The target was the fungal H/ACA ribonucleoprotein complex subunit 2.

Target sequence: MGKEESKEYDKETLSMLSPISSPLAPPKLKKKLLKLIKKAAKEKMIRRGVKEVVKAIRKEQKGVVVIGGDISPLDVIAHLPVLCEDANIPYVYVPSRVELGEAALSKRPTSVILVVEKKGSEYSESLEECSGLMKKL

Starting nanobody (VHH) binder, numbered sequentially along the chain: EVQLVESGGGLVQPGGSLRLSCAASGFTSDDYLSSWVRQAPGKGLEWVSYIFSRSGKINYADSVKGRFTISRDNSKNTLYLQMNSLRAEDTASYYCARLDLSDDLLLVWGQGTLVTVSS

A model of the two together, with the target as the first chain:
């Protein structure tokens, strides 16, 4: 089993990260988050992009937020952690907007995803697991 | 035209105090997040403190808690950062920023003001 391959990111991946990309999901959690995002996307229970995510947060939608770490630190997205903390929404960075976009079933890189909580969904157990792991970071 | 202008930076001895000001003009929204962010020489950006316009909720980075106080005067449309018990590691350019939370998520930065803490 390839546990070594999921423990750390290589140096090239780390070099592409914005200085503000903290906390960063370990590779195992990243894989869980990407699977979660794909499942939620199939149920149309994700919000993608900064404007949609901020609107959802301000409308008190609950869930978890996943942010691409290869974003400019001067972008609006640099303030997203503050908004998440204010709303008590768990958030984490993953290295690549491209991977986020693919998980969200999008043809374009995606800077941020909110996975919306939905009781009884096929992804609700995965959401709770990821949320718990994110809070330990 | 929207604009943020910082002032109040300068040279101060360790243990000293400074008060930074950030004058805002041209903004029309009353629903925004104001923040102070700093950048030490050769380092990345570090958020320092923020305040939400509507709720008044305030938070601080752990590195400045108990020493720095964010405040505002809405009649002057000005954000302040009172910095006490300054340390050498507080040396940085300090920027104010305002994120409009209403519709377009407009983010505006000031030009920065330099704070040097040195004996």
């Amino acid at each position: 089993m390839g546990k070594e391959e999921s423990k750390e990111y290589d140096k090239e991946t780390l070099s592409m990260l914005s200085p503000i990309s903290s906390p960063l999901a370990p590779p195992k959690l990243k894989k869980k988050l990407l699977k979660l995002i794909k499942k939620a996307a199939k149920e149309k229970m994700i919000r993608r992009g900064v404007k949609e995510v901020v609107k959802a947060i301000r409308k008190e939608q609950k869930g978890v937020v996943v942010i691409g770490g290869d974003i400019s630190p001067l972008d609006v997205i640099a303030h997203l952690p503050v908004l998440c903390e204010d709303a008590n929404i768990p958030y984490v960075y993953v290295p690549s907007r491209v991977e986020l976009g693919e998980a969200a079933l999008s043809k374009r890189p995606t800077s941020v995803i909110l996975v919306v909580e939905k009781k009884g969904s096929e992804y609700s157990e995965s959401l709770e697991e990821c949320s718990g792991l994110m809070k330990k970071l | 035209e929207v604009q943020l202008v910082e002032s109040g930076g300068g040279l101060v001895q360790p243990g000293g105090s400074l008060r930074l000001s950030c004058a805002a003009s041209g903004f029309t929204s009353d629903d925004y997040l104001s923040s102070w962010v700093r950048q030490a020489p050769g380092k990345g950006l570090e958020w320092v403190s923020y305040i939400f316009s509507r709720s008044g909720k305030i938070n601080y980075a752990d590195s400045v808690k108990g020493r720095f106080t964010i405040s505002r005067d809405n009649s002057k449309n000005t954000l302040y950062l009172q910095m006490n018990s300054l340390r050498a590691e507080d040396t940085a350019s300090y920027y104010c920023a305002r994120l409009d939370l209403s519709d377009d998520l407009l983010l505006v930065w000031g030009q920065g003001t330099l704070v040097t803490v040195s004996s």

All structures and effects on binding described here were predicted by computation, and none was measured.

## Trial 1: F52D

The change F52D put an aspartate in place of Phe52 in the binder's CDR2, whose ring lay against Leu83 and Asp86 on a target helix. What followed for predicted binding was severe impairment, and the starting design was kept.

The variant could not be placed reliably on the target, so no new contacts could be read from it. Aspartate probably cost the binder twice, removing a nonpolar cover from the target's Leu83 and bringing a negative charge close to its Asp86.

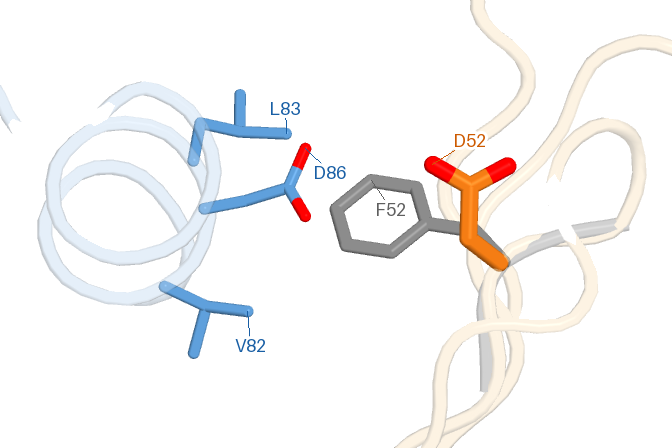
F52D is laid onto the earlier design's pose, with the old side chain in gray, the new one in orange, and target residues Val82, Leu83 and Asp86 in blue. Only one of the repeated predictions is pictured each time, with dashes for its possible hydrogen bonds; the text follows the consensus of the predictions, so the two can differ.

## Trial 2: A97S

Ala97, at the base of the binder's CDR3, only grazed the target's His79. A97S, which added a hydroxyl group, was expected to raise affinity for the target, and the variant became the best design so far.

Ser97 formed a hydrogen bond to His79 of the target. Elsewhere, the binder's Ser35 lost its own bond to that histidine, and framework Trp47 came against the target's Ala78. A small polar group plausibly suited the histidine ring, but since one hydrogen bond was traded for another, the gain may also have come from the way the surrounding interface settled.

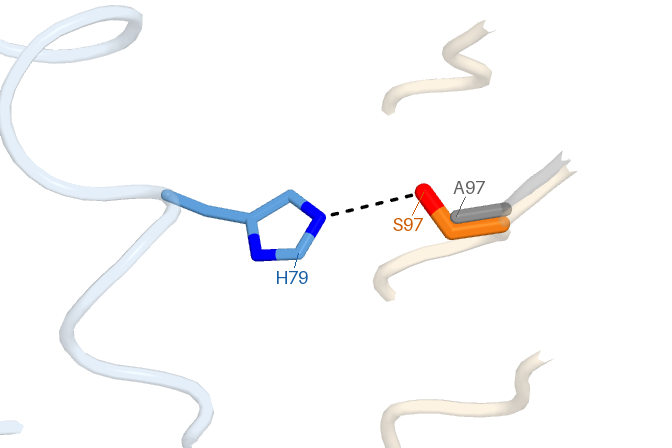
A97S is shown beside the target's His79.

## Trial 3: L107W

L107W enlarged the binder's Leu107, a CDR3 residue that rested against Val76 and His79 of the target. In the prediction it seemed to hurt binding, and it was not carried forward.

Trp107 kept both neighbors and also reached the target's Asp75. Touching more of the target was therefore no guarantee of a better design. One possible reason was that the bulky indole covered polar groups without offering them a hydrogen bond in return.

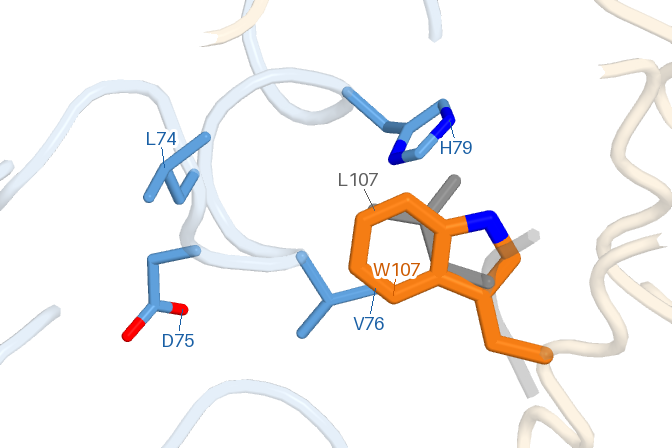
L107W is shown with target residues Leu74, Asp75, Val76 and His79.

## Trial 4: L107E

L107E replaced the same binder leucine, next to the target's Val76 and His79, with a negatively charged glutamate. Modelled binding improved, and A97S/L107E became the best design so far.

Glu107 lay along the target's Ile77, Ala78 and His79, hydrogen bonding to the backbone of Ala78 and His79 and to the histidine side chain. Here a target loop ran into a helix. Backbone NH groups at the start of a helix often lack partners, and a carboxylate can satisfy them where leucine and tryptophan cannot, which probably explained the gain.

The surroundings shifted too. The binder's Ser35 regained its bond to the target's His79 while Ser97 lost its own, and binder residues Trp47 and Leu99 picked up contacts with the target's Val82 and Ile77, respectively. The binder's Arg54 also no longer sat near the like charge of the target's Arg58.

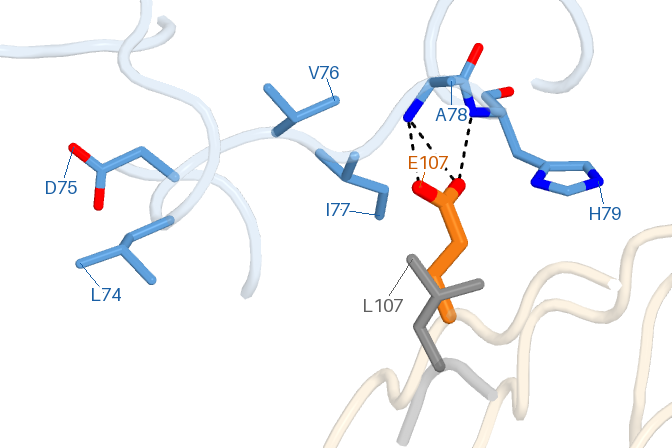
L107E is shown with the target stretch from Leu74 to His79, including Ile77 and Ala78.

## Trial 5: S97L

S97L exchanged the binder's Ser97, now only in marginal contact with the target's His79, for a larger, nonpolar leucine. Predicted engagement of the target persisted essentially unchanged, and serine stayed.

Leu97 pressed against the target's His79, while the binder's Glu107 lost its close packing with that residue, so the two effects may have cancelled. The result also suggested that the serine hydroxyl was dispensable once Glu107 was present.

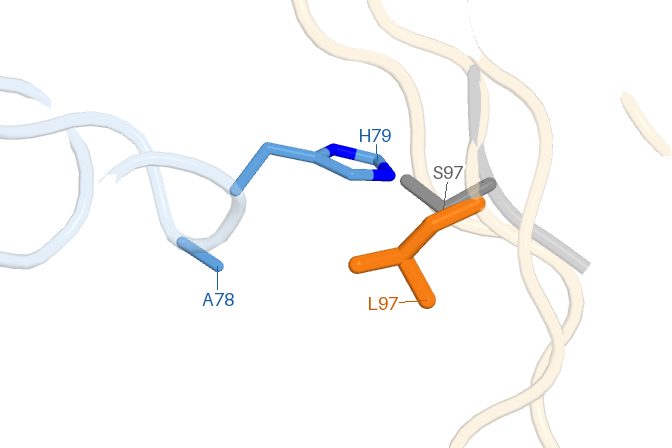
S97L is shown near the target's Ala78 and His79.

## Trial 6: L101F

Leu101 in the binder's CDR3 leaned on the target's Arg58 and hydrogen bonded to it through the backbone. L101F made this side chain aromatic. The computed effect on binding was favorable, and A97S/L101F/L107E became the best design so far.

Phe101 touched the target's Val54, Arg58 and Leu83, although the backbone bond was no longer seen. The broader ring probably filled the space between these helical residues better than leucine had. Arginine can form part of such a site, because its aliphatic stem and flat guanidinium group both sit well against an aromatic ring.

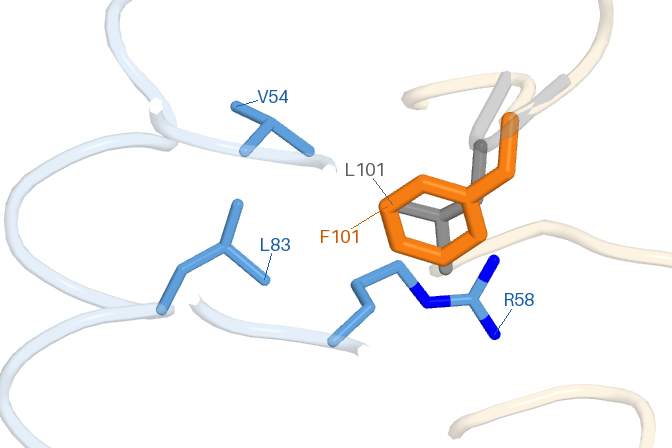
L101F is shown among the target's Val54, Arg58 and Leu83.

## Trial 7: D103T

The binder was next changed by D103T, which removed the charge from Asp103, a CDR3 residue whose backbone hydrogen bonded to the target's Lys51. No net effect on predicted binding followed, and the change was set aside.

Thr103 merely brushed that lysine. Neither the acidic side chain nor the backbone bond appeared to contribute much, perhaps because a flexible lysine can be satisfied about as well by water.

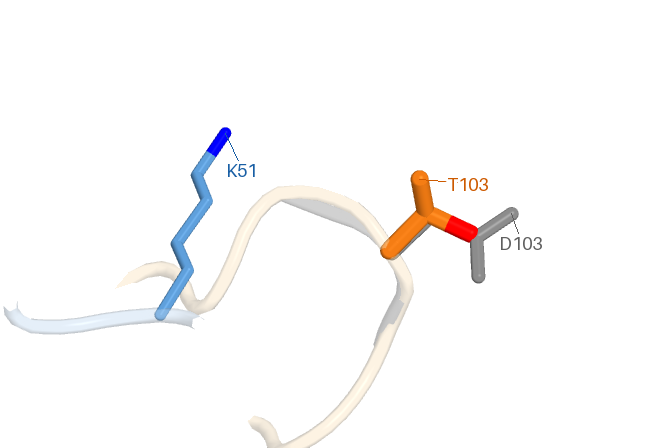
D103T is shown next to the target's Lys51.

## Trial 8: S97Y

S97Y placed a tyrosine at the base of the binder's CDR3, where Ser97 lightly touched the target's His79. This change was expected to lower affinity sharply, so the best design so far stood.

No dependable binding arrangement emerged, leaving no contacts to explain the result. Since alanine, serine and leucine had all been accommodated at this position, size was the likely problem. A long, rigid ring may have crowded the target's His79 and the binder residues around it.

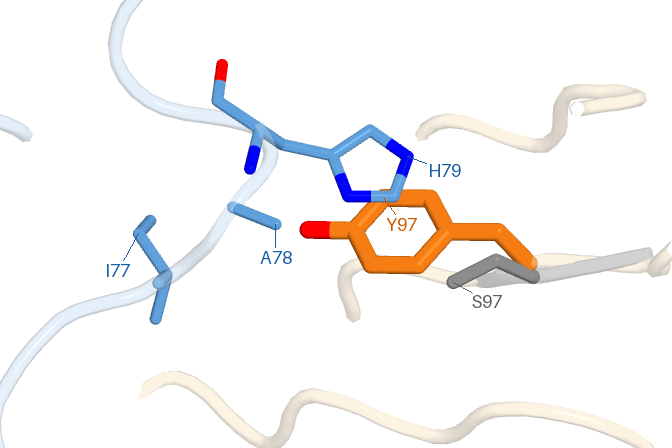
S97Y is laid onto the earlier design's pose, beside the target's Ile77, Ala78 and His79.

## Trial 9: L105V

L105V shortened Leu105 in the binder's CDR3, which nestled against Val50, Lys51 and Val54 on a target helix. In the model the change seemed neutral for binding, and leucine was retained.

Val105 still met the target's Lys51 and Val54 but no longer reached Val50. A smaller nonpolar side chain apparently covered enough of this patch. Whether a polar residue would also have served was not tested.

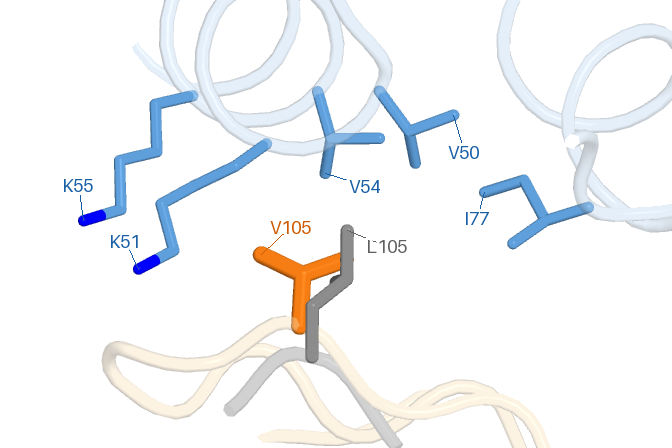
L105V is shown with target residues Val50, Lys51, Val54, Lys55 and Ile77.

## Trial 10: F52Y

F52Y added a hydroxyl to the binder's Phe52, the CDR2 ring lying over the target's Leu83 and Asp86. Predicted binding held at about the same level, and phenylalanine was kept.

Tyr52 preserved both contacts and hydrogen bonded to the target's Asp86. The binder's Trp47 also gained a bond to the target's His79, while its Lys57 lost close packing with Asp86. New hydrogen bonds often just replace bonds to water, which may be why these brought no clear benefit. Taken with F52D, the result suggested that the ring was the useful feature here.

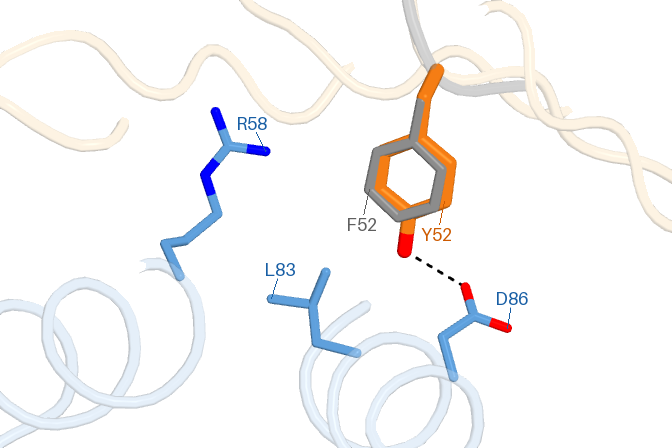
F52Y is shown with the target's Arg58, Leu83 and Asp86.

## Trial 11: D31Y

Asp31 in the binder's CDR1 formed a salt bridge with the target's Arg58, and D31Y replaced it with an uncharged aromatic residue. Modelled engagement of the target waned, and the variant was dropped.

Tyr31 made only glancing contact with the arginine, so the likely cause was a charge pair lost with little to replace it. An aromatic ring had suited the target's Arg58 from binder position 101, but from position 31 it found no comparable surface to lie on.

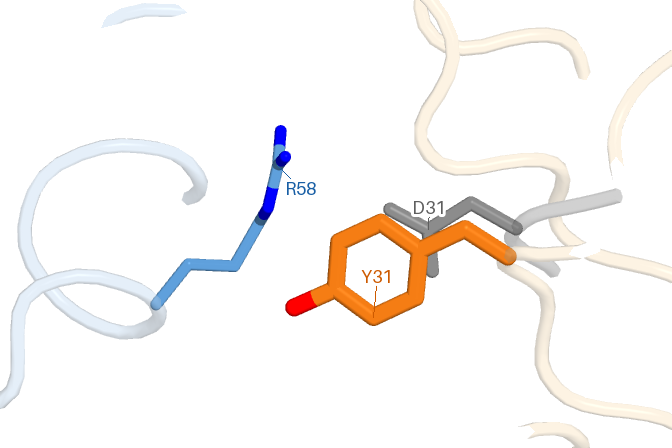
D31Y is shown beside the target's Arg58.

## Trial 12: F101T

F101T put a small, polar threonine in place of the binder's Phe101, which spanned the target's Val54, Arg58 and Leu83. The computed effect on binding was strongly unfavorable, and Phe101 stayed.

Thr101 hydrogen bonded to the target's Arg58 through both backbone and side chain, but the ring's packing was gone. The binder's Tyr50 also lost its hold on the target's Asp86, while binder residues Leu33 and Phe52 gained contact with the target's Val82. The new polar bonds apparently could not make up for leaving a largely nonpolar site unfilled.

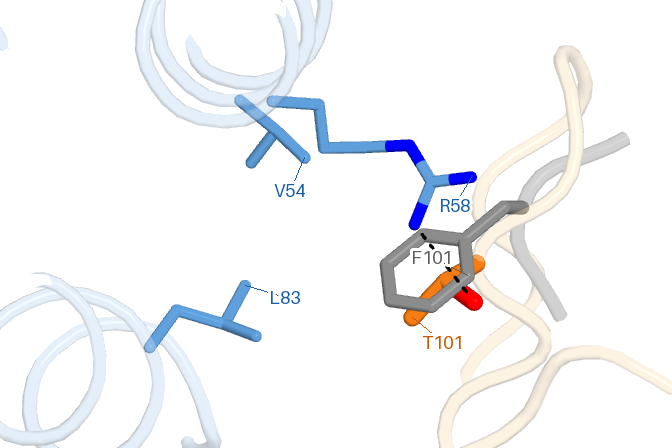
F101T is shown with the target's Val54, Arg58 and Leu83.

## Trial 13: D104E

The binder was changed by D104E, which lengthened Asp104, an acidic CDR3 residue only just in reach of the target's Lys51. The prediction showed no net effect on binding, and aspartate remained.

Glu104 was just as loosely associated with the lysine, and the extra length produced no salt bridge. This position probably lay at the fringe of the interface, where either acid would serve.

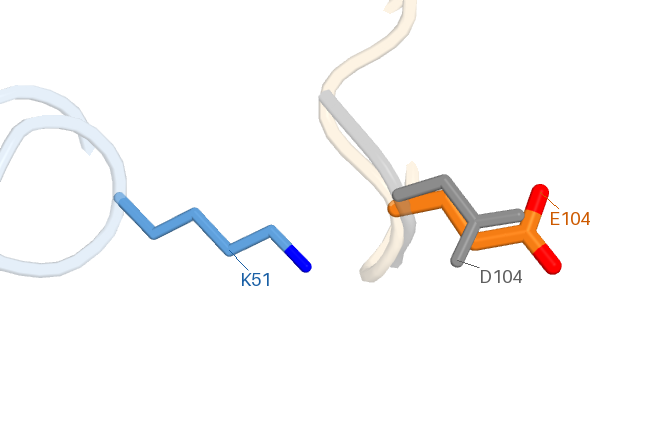
D104E is shown near the target's Lys51.

## Trial 14: F101S

F101S substituted serine for the binder's Phe101, the ring set among the target's Val54, Arg58 and Leu83. It was expected to lower affinity greatly and was not adopted.

Ser101 offered only a hydrogen bond to the target's Arg58. The binder's Asp31 lost its salt bridge to that arginine, and its Tyr50 and Lys57 no longer lay snugly against the target's Asp86. As with threonine, the losses spread beyond the changed residue, suggesting that a large nonpolar side chain here helped seat other parts of the binder.

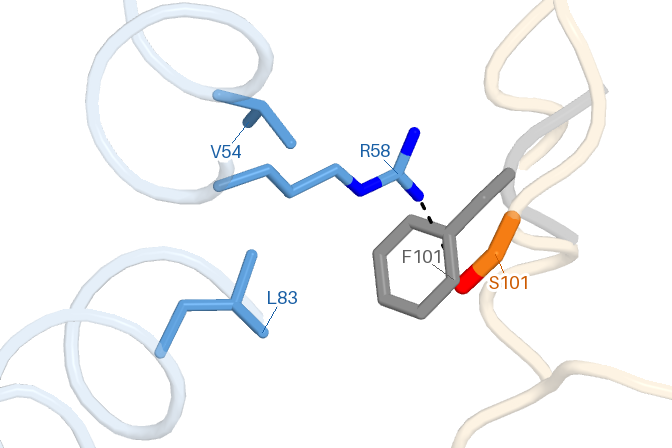
F101S is shown with target residues Val54, Arg58 and Leu83.

## Trial 15: E107V

E107V put a short, nonpolar valine in place of the binder's Glu107, which ran along the target's Ile77 and hydrogen bonded to its Ala78 and His79. The change seemed to hurt predicted binding, so glutamate was kept.

Val107 touched the target's Asp75, Val76 and His79, much as tryptophan had, and made none of the glutamate's hydrogen bonds. The binder's Ser97 again took over from Ser35 as a partner for the histidine, and its Leu99 lost contact with the target's Ile77. With leucine, tryptophan and valine all falling short of glutamate, hydrogen bonding appeared to matter more than size at this position.

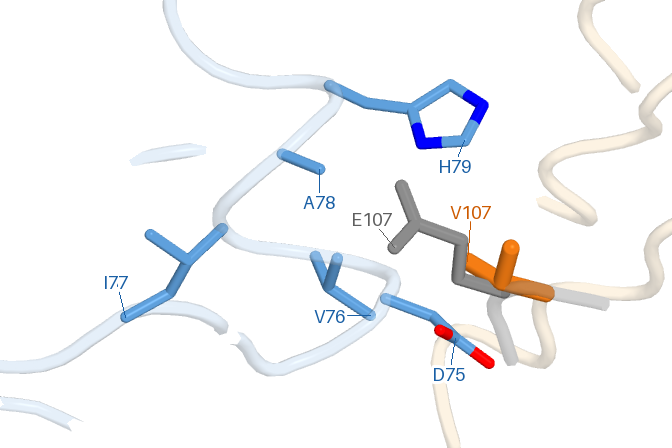
E107V is shown with the target's Asp75, Val76, Ile77, Ala78 and His79.

## The resulting design

The best design overall was A97S/L101F/L107E. It was predicted to bind far better than the starting nanobody, although confidence in its modelled interface was only moderate.

Final sequence: EVQLVESGGGLVQPGGSLRLSCAASGFTSDDYLSSWVRQAPGKGLEWVSYIFSRSGKINYADSVKGRFTISRDNSKNTLYLQMNSLRAEDTASYYCSRLDFSDDLLEVWGQGTLVTVSS

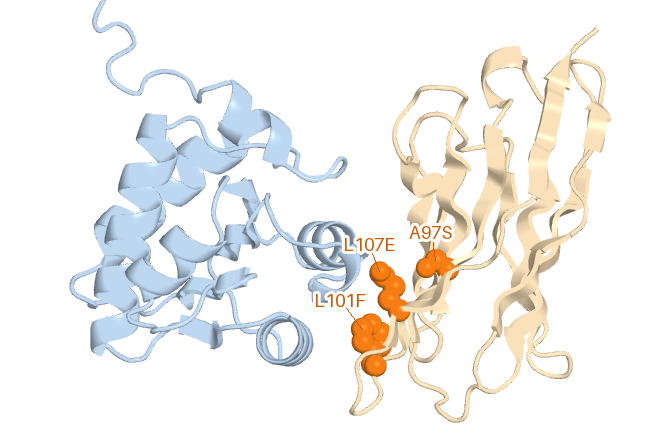
The whole final complex is shown with the target in pale blue, the binder in pale orange, and the side chains changed by A97S/L101F/L107E as orange spheres.

## What the target wanted from a binder

The predictions favored two anchors in the binder's CDR3. Position 101 called for a large nonpolar side chain against the target's Val54, Arg58 and Leu83, with phenylalanine the best of those tried. Position 107 did best with glutamate, which bonded to the target's backbone at Ala78 and His79 and to the histidine ring.

Around these anchors, the predictions favored an acidic residue at binder position 31 to pair with the target's Arg58, an aromatic ring at position 52 over the target's Leu83 and Asp86, and a small or medium side chain at position 97. Binder residues Leu33, Ser35, Trp47 and Leu99 surrounded the target's His79, and the binder's Tyr50 and Lys57 engaged the target's Asp86, but none of these was varied. Binder positions 103, 104 and 105 tolerated the modest changes tried, without gaining from them.

The changes to avoid in the binder, according to the predictions, were small polar residues at 101, aspartate at 52 and tyrosine at 97, followed by nonpolar residues at 107 and loss of the salt bridge at 31.